We start with a nanobody modelled against a DUF4404 family protein from Luteimonas, where it sits on a largely helical surface.

The target sequence: MLDPTVPKSRAELVERLADLRQQGILDIAEETRLLDHYDAMARDIEDEKARLEPEFERRRAEDGDEKAAAWLLEVSTEIGRRHGAATRALTDQLRVVTG

The starting design: EVQLVESGGRLVRTGGSLRLSCAASGDIDSIGIMGWFRQAPGKEREVVAEIPLLLGITWHADFVKGRFTISRDNAKNTVYLQMNSLKPEDTAVYYCAARDKDSKNPSDKHWGQGTQVTVSS

A model of the two together, with the target as the first chain:
Amino acid sequence: MLDPTVPKSRAELVERLADLRQQGILDIAEETRLLDHYDAMARDIEDEKARLEPEFERRRAEDGDEKAAAWLLEVSTEIGRRHGAATRALTDQLRVVTG
Amino acid sequence: EVQLVESGGRLVRTGGSLRLSCAASGDIDSIGIMGWFRQAPGKEREVVAEIPLLLGITWHADFVKGRFTISRDNAKNTVYLQMNSLKPEDTAVYYCAARDKDSKNPSDKHWGQGTQVTVSS
Repeated sequence: MLDPTVPKSRAELVERLADLRQQGILDIAEETRLLDHYDAMARDIEDEKARLEPEFERRRAEDGDEKAAAWLLEVSTEIGRRHGAATRALTDQLRVVTG
Repeated sequence: EVQLVESGGRLVRTGGSLRLSCAASGDIDSIGIMGWFRQAPGKEREVVAEIPLLLGITWHADFVKGRFTISRDNAKNTVYLQMNSLKPEDTAVYYCAARDKDSKNPSDKHWGQGTQVTVSS
């Protein structure tokens, strides 16, 4: 069954998915959808870094290091929640289709 | 629970370099930001550098800017502190710290045991 833990790297994800495909749990189309999803999340992370870094520096200058860091933690947590929800929706869809 | 284990502290000469490591284990998915703090004898603990784990936007205290660099292995929950151009005033116990994603209180941190850095003249 799908391992719920977050893979440490794209290479680890590729290995997990290949094992599931060899076991007949996933087909190639499902593997592709999961890899594409992973890659889309990685691109979104890079986009968010670029957007947030200038705002973080502005907040450091205006509000101090601690408040700026707290804000950055809050924003990064919300991004993580959005990605987690999208991942769960995709994996749930795959289980329903395959079951 | 989160466990943090620091390593790499030792005696080094003025002008030398040192790299500290901090490995996180346990409930690592709960961690939102990791960082390095230090405490010299008779002084309060002070922040050196921090890195939010998802975004990787780093920041450093002004007193170490240009000399120390925090970094993270993207595939691991291990952070590093590269320390260059060390001075005797950098002598301190260096602590790794982690703050949970949902923490509302800045003082609620997980702490490692500390690793001693001593910079000789």

Residues are numbered sequentially along each chain, with no antibody numbering scheme. Every structure and every effect on binding here is computed, not measured.

The binder's CDR2 supplies a row of nonpolar side chains. Pro52 rests on target Leu72, Leu54 and Leu55 gather around target Ser76 and Ile79, and Ile57 and Trp59 share target Phe56. Ile33 of CDR1 and Arg99 of CDR3 both lean on target Leu73. Further along CDR3, Lys101 meets target Thr77, Asp102 forms a salt bridge with target Arg81, and Pro106 touches target Glu66.

Each mutant is made from the best binder so far, which we call the working design, and is compared with it.

## Mutant 1: I33N and L55F

Against the target, the I33N, L55F mutant is predicted to perform far worse than the starting design. It has no reliable pose, so we cannot inspect new contacts. A polar asparagine may suit target Leu73 poorly, or phenylalanine may crowd target Ser76 and Ile79. We cannot separate the two, and keep neither.

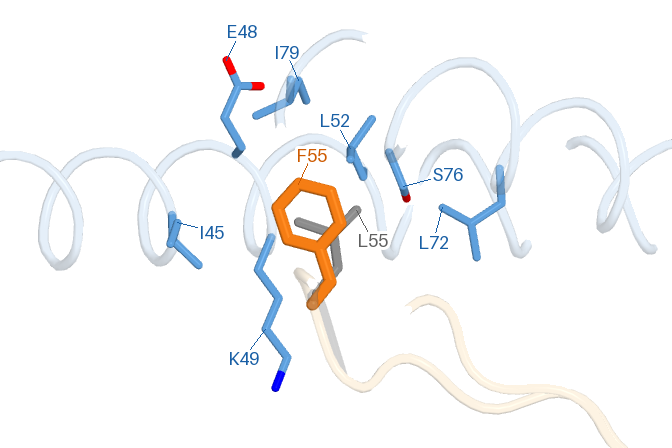
L55F near target Ile45, Ser76 and Ile79, with the old side chain gray, the new one orange and target residues blue. Each close-up shows one of several predicted models, with close polar atoms joined by dashes; a bond that most other predictions lack is treated as absent in the text.

## Mutant 2: P106V

The predicted outcome of P106V for engagement of the target is essentially no change. Proline in CDR3 lies against target Glu66, whereas valine only grazes it, and framework Ala75 leaves target Lys8. Neither contact seems to matter much. Proline stays.

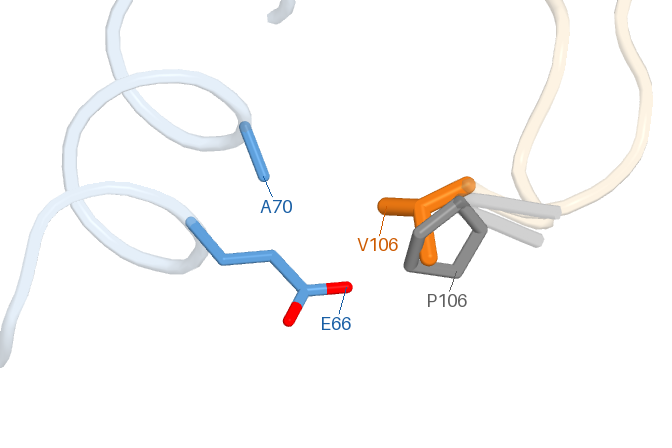
P106V beside target Glu66 and Ala70.

## Mutant 3: I33M

With I33M, the binder is predicted to associate more readily than the working design. Methionine covers target Leu73 as isoleucine does, and elsewhere binder Asp62 gains a salt bridge to target Arg60. A flexible, unbranched side chain may let the surfaces settle together while keeping this spot nonpolar. We carry I33M forward.

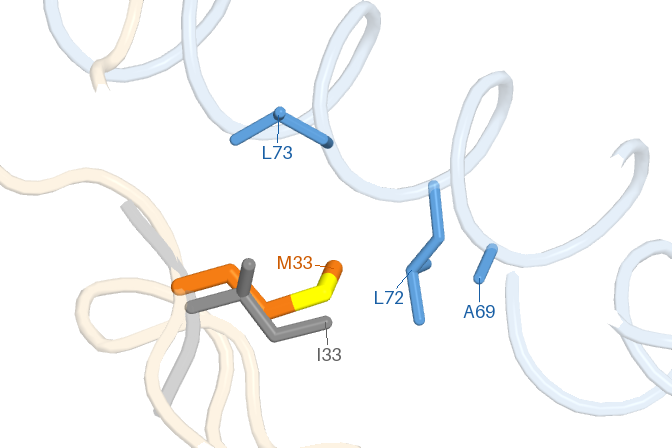
I33M with target Ala69, Leu72 and Leu73.

## Mutant 4: D29F

Against the target, the D29F mutant is expected to perform on par with the working design. Aspartate in CDR1 has no steady partner, while phenylalanine reaches target Asp3 and Pro4. That extra contact near the target's N-terminus brings no clear return, and we leave it aside.

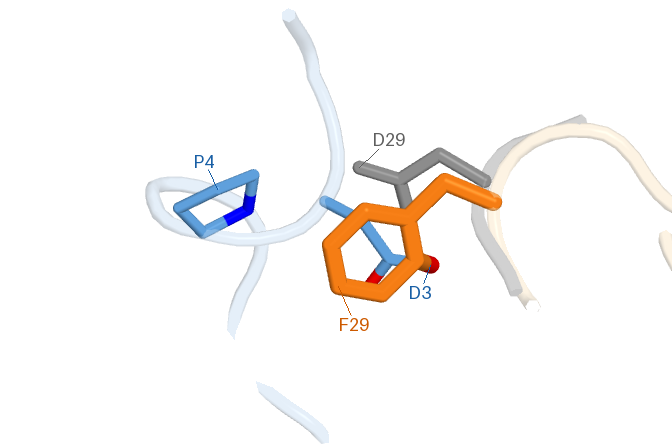
D29F beside target Asp3 and Pro4.

## Mutant 5: E50R and K101N

The computed outcome of E50R with K101N is a large loss of engagement. Binder Glu50 hardly reaches target Ala69, while arginine rests on it and pairs with target Asp65. But Asn101 gives up the lysine's packing and backbone hydrogen bond at target Thr77, and binder His60 and Asp62 lose their bonds to target Arg60. Those losses may outweigh the new salt bridge. Either change could be responsible, and both are dropped.

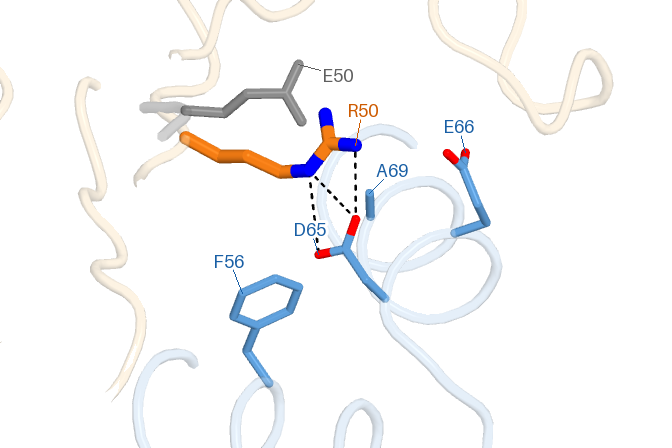
E50R among target Phe56, Asp65, Glu66 and Ala69.

## Mutant 6: L55E

The L55E mutant is predicted to associate far less readily than the working design. Leucine in CDR2 lies on target Ser76 and Ile79, and with glutamate the binder cannot be placed with confidence. The likely cost is pulling a charge out of water onto a mostly nonpolar patch. We keep leucine.

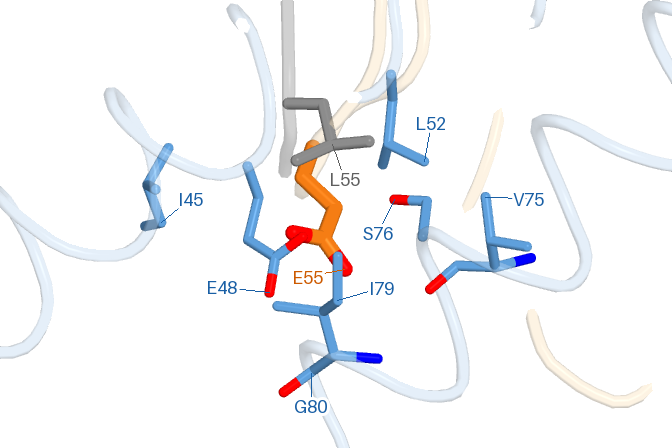
L55E laid onto the earlier design's pose, near target Ile45, Glu48, Ser76 and Ile79.

## Mutant 7: D100A

Against the target, the modelled D100A mutant performs about as well as the working design. Aspartate and alanine alike only brush target Leu73, so the charge at this CDR3 position appears dispensable. The change is not kept.

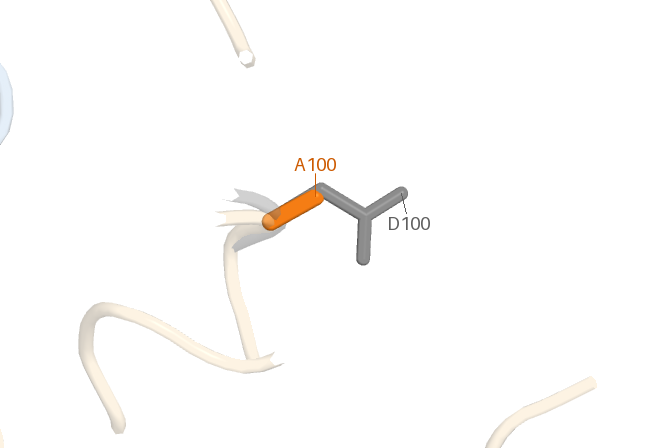
D100A, with no target residue close enough to draw.

## Mutant 8: E50D

For engagement of the target, the predicted outcome of E50D is a loss. Both acids scarcely touch target Ala69. Elsewhere, binder Met33 picks up that alanine, while binder Ile57 loses target Leu52. Shortening the side chain may shift CDR2 indirectly, though its own contacts do not explain the result. Glutamate stays.

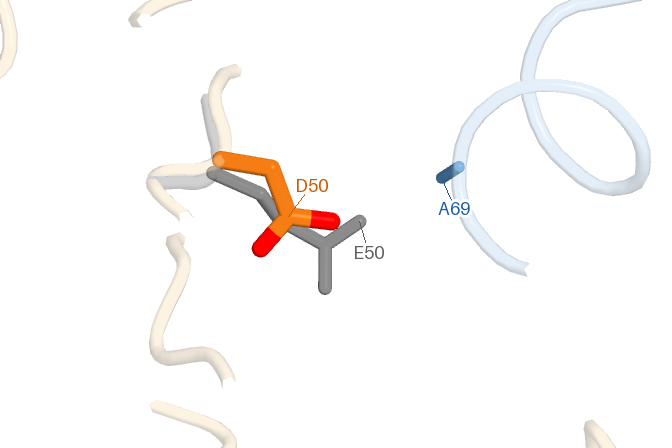
E50D beside target Ala69.

## Mutant 9: G56I

With G56I, the binder is expected to associate far less readily. Neither residue does more than skim target Lys49, but the CDR2 neighbours move: Leu54 trades target Ile45 and Ile79 for Thr77, and Ile57 leaves target Phe56. A new salt bridge from binder Lys109 to target Glu66 does not rescue it. Glycine probably permits a loop shape that a branched residue resists, and we retain it.

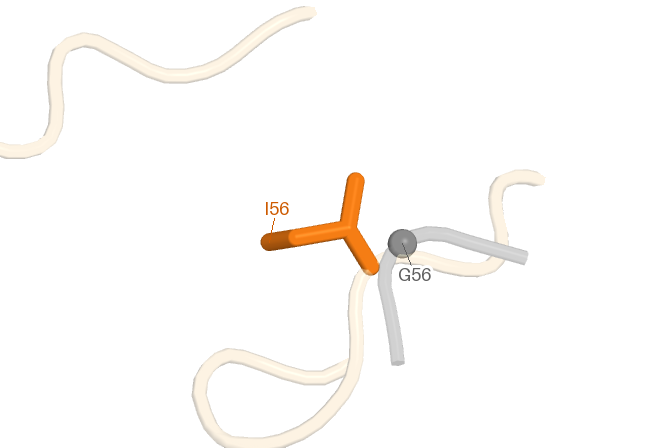
G56I, with no target residue near enough to appear.

## Mutant 10: D102W

Against the target, the D102W mutant is predicted to match the working design. The aspartate's salt bridge to target Arg81 gives way to tryptophan lying against Arg81 and Thr77. One kind of contact plausibly pays for the other, and aspartate remains.

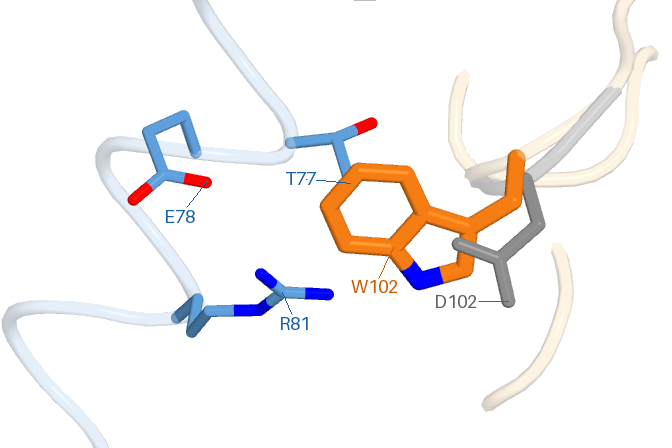
D102W with target Thr77, Glu78 and Arg81.

## Mutant 11: W59D

The computed outcome of W59D is a large loss of engagement. Tryptophan in CDR2 spans target Phe56, Arg60, Asp65 and Ala69, and without it no dependable pose emerges. Aspartate cannot cover that surface and would bring a negative charge near target Asp65, both likely penalties. We keep tryptophan.

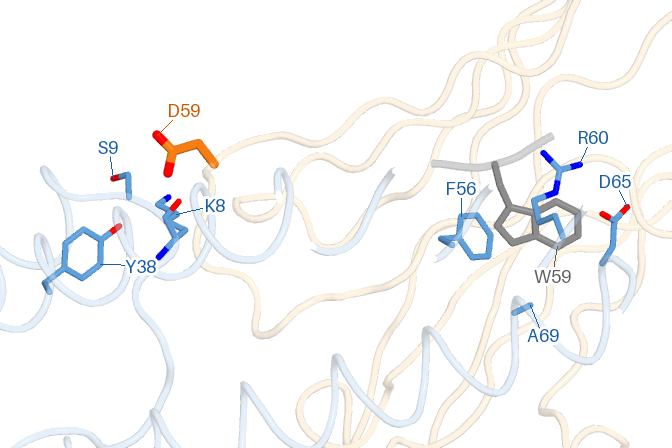
W59D laid onto the earlier design's pose, near target Phe56, Arg60, Asp65 and Ala69.

## Mutant 12: D100L

The D100L mutant is predicted to associate more readily than the working design. Leucine, like aspartate, only grazes target Leu73. The differences lie elsewhere: binder Met33 adds target Ala69, and binder Pro106 moves from target Glu66 to Ala70 and Glu74. Recall that alanine removes the same charge without a gain, so the larger nonpolar side chain may help by shaping the binder's own loops. D100L joins I33M in the working design.

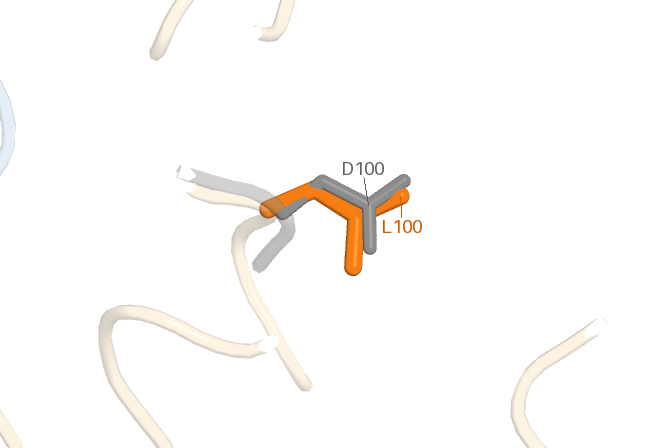
D100L, with no target residue within drawing distance.

## Mutant 13: D29F

Against the target, D29F on this updated working design is predicted to make little difference. Where aspartate has no lasting contact, phenylalanine lies along target Met1 through Pro4. Binder Ile28, Leu54 and Asn77 also reach that tail, while binder Pro106 loses target Glu74. A chain end may be too mobile to reward such packing. The working design stands.

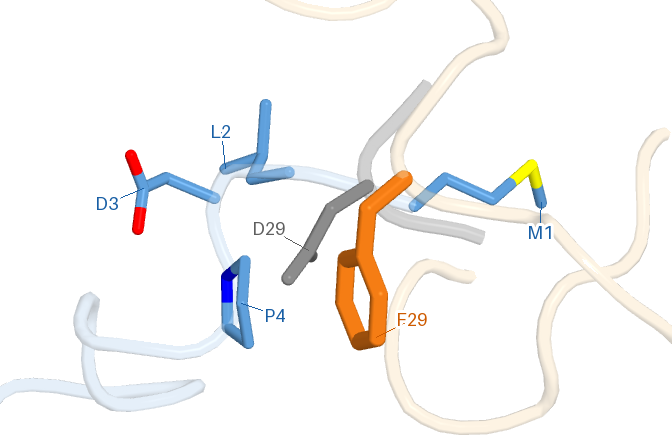
D29F alongside target Met1, Leu2, Asp3 and Pro4.

## Mutant 14: M33I

The predicted outcome of M33I, which restores the original residue, is a large loss of engagement. Methionine now spans target Ala69, Leu72 and Leu73, whereas isoleucine reaches only Leu73. Binder His60, Arg99 and Asp102 also lose their polar links to target Arg60, Glu66 and Arg81, respectively. This supports the idea that methionine helps seat the whole interface, and it stays.

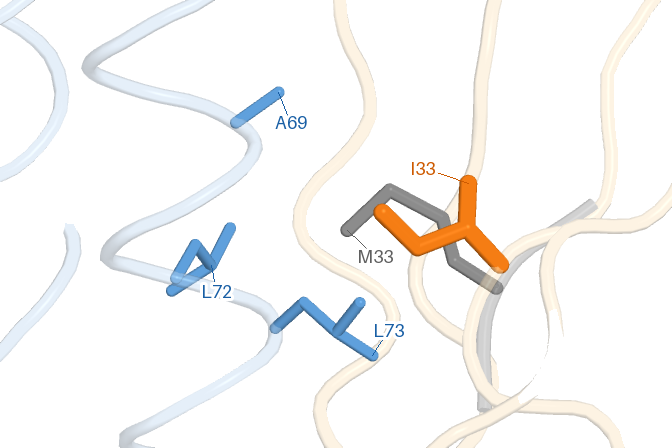
M33I facing target Ala69, Leu72 and Leu73.

## Mutant 15: K101P and D102Y

With K101P and D102Y, the binder is expected to associate less readily. Proline touches target Leu73 and Thr77, but the backbone hydrogen bond to Thr77 disappears, perhaps because proline constrains the backbone and has no amide hydrogen. Tyrosine rests on target Thr77 and forfeits the salt bridge to Arg81. Binder Ile57 and Pro106 lose packing too. We cannot assign the loss to one change, and keep neither.

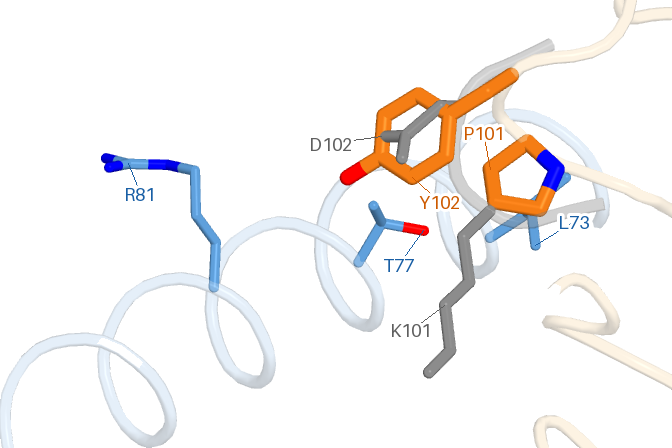
K101P and D102Y with target Leu73, Thr77 and Arg81.

## Mutant 16: L54Y and L100V

Against the target, the modelled L54Y, L100V mutant performs on par with the working design. Tyrosine keeps the leucine's contacts with target Ile45 and Ile79, adds Gly80 and hydrogen-bonds to His83. Valine, like leucine, stays at the fringe of target Leu73. Meanwhile binder Ile57 leaves target Phe56, so gains and losses may cancel. Neither change is adopted.

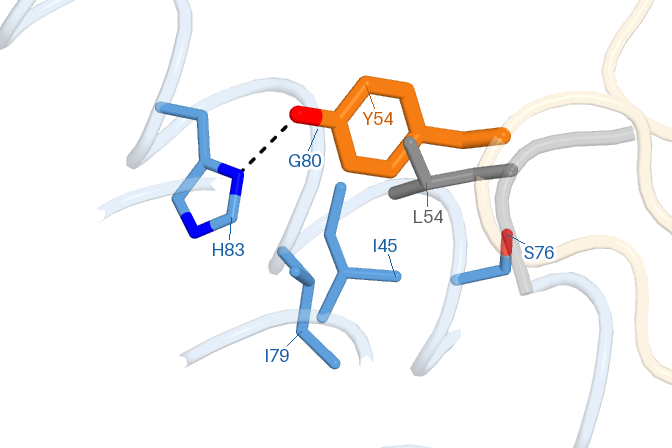
L54Y among target Ile45, Ile79, Gly80 and His83.

## Mutant 17: D29F and P52A

The predicted outcome of D29F with P52A is an improvement in engagement. Phenylalanine gives position 29 a contact with target Leu2, and alanine sits on target Leu72 as proline does, although binder Asp62 loses its salt bridge to target Arg60. D29F alone is neutral, which points toward P52A or the combination, but we have no mutant with P52A alone. The contacts offer no clear reason; alanine may let CDR2 relax. Both changes go forward.

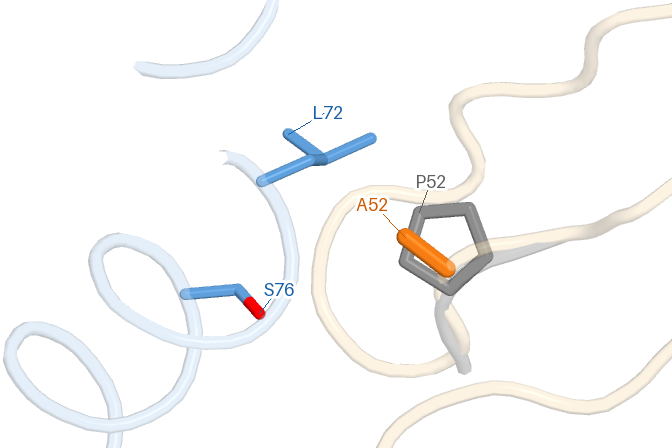
P52A beside target Leu72 and Ser76.

## Mutant 18: S107G

The S107G mutant is predicted to associate about as readily as the working design. Serine in CDR3 hydrogen-bonds to target Glu66, which glycine hardly touches, and binder Pro106 slips off target Glu74. The hydrogen bond may add little because binder Arg99 and Lys109 also engage that glutamate. Serine remains.

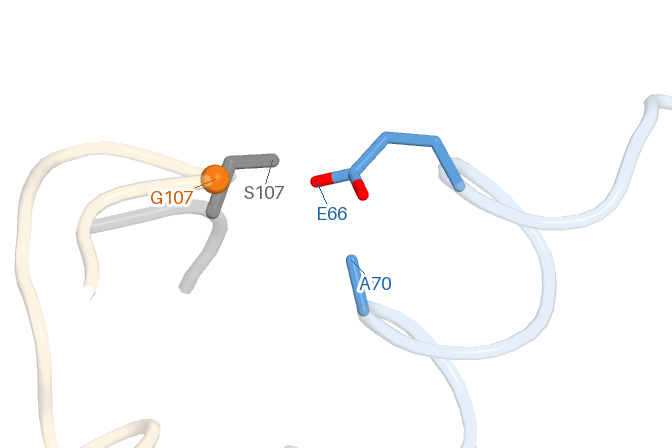
S107G near target Glu66 and Ala70.

## Mutant 19: L54Y and K101T

Against the target, the L54Y, K101T mutant is expected to perform on par with the working design. Tyrosine holds target Ile45 and Ile79 and adds Met1, Gly80 and a hydrogen bond to His83. Threonine rests on target Thr77 as lysine does. Binder Asp62 regains target Arg60, but binder Ile57 loses target Phe56 and binder Asp102 loses target Arg81. It looks like another even trade, and we keep neither change.

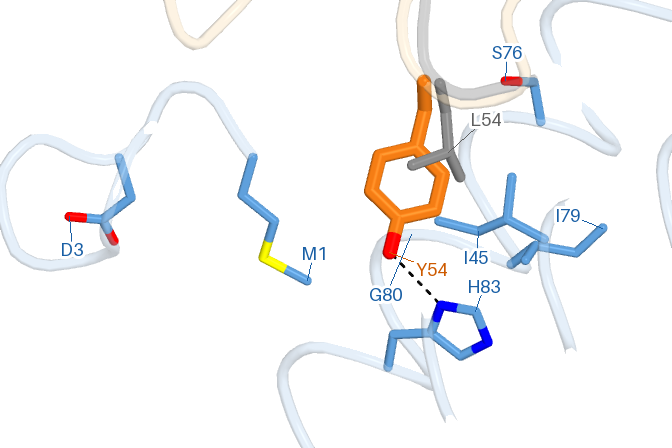
L54Y with target Met1, Ile45, Ile79, Gly80 and His83.

## What this target wants

The best design overall comes from mutant 17 and carries D29F, I33M, P52A and D100L. It is predicted to bind far better than the starting design, and its interface is modelled with confidence.

The final sequence: EVQLVESGGRLVRTGGSLRLSCAASGDIFSIGMMGWFRQAPGKEREVVAEIALLLGITWHADFVKGRFTISRDNAKNTVYLQMNSLKPEDTAVYYCAARLKDSKNPSDKHWGQGTQVTVSS

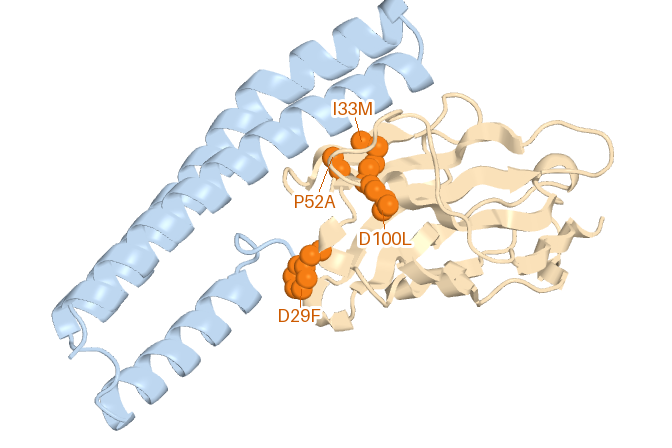
The whole final complex, with the target pale blue, the binder pale orange and the side chains that differ from the start as orange spheres.

The predictions favor a nonpolar core laid along the target's helices. In CDR2, that means Leu54 and Leu55 at target Ile79, Ile57 against target Phe56 and Leu72, and the broad ring of Trp59 across target Phe56, Arg60, Asp65 and Ala69. In CDR1, they prefer flexible methionine to isoleucine at position 33, over target Ala69, Leu72 and Leu73.

They also favor binder residues that hardly meet the target and may shape the loops: glycine at 56, glutamate at 50 and leucine at 100. Alanine at 52 is favored in the company of Phe29.

Around the core, the modelled binder complements the target's charges, with Arg99 and Lys109 at target Glu66 and Asp102 at target Arg81. This rim is more forgiving, accepting tryptophan at binder position 102, valine at 106 or glycine at 107. Tyrosine at 54 is also tolerated in both pairings tried, though its added contacts bring no net gain.

What the predictions disfavor is an acid at binder position 55 or 59, a bulky branched residue at 56, or a shorter acid at 50. The pairs I33N with L55F, E50R with K101N, and K101P with D102Y are also best avoided, though we cannot say which member of each does the harm.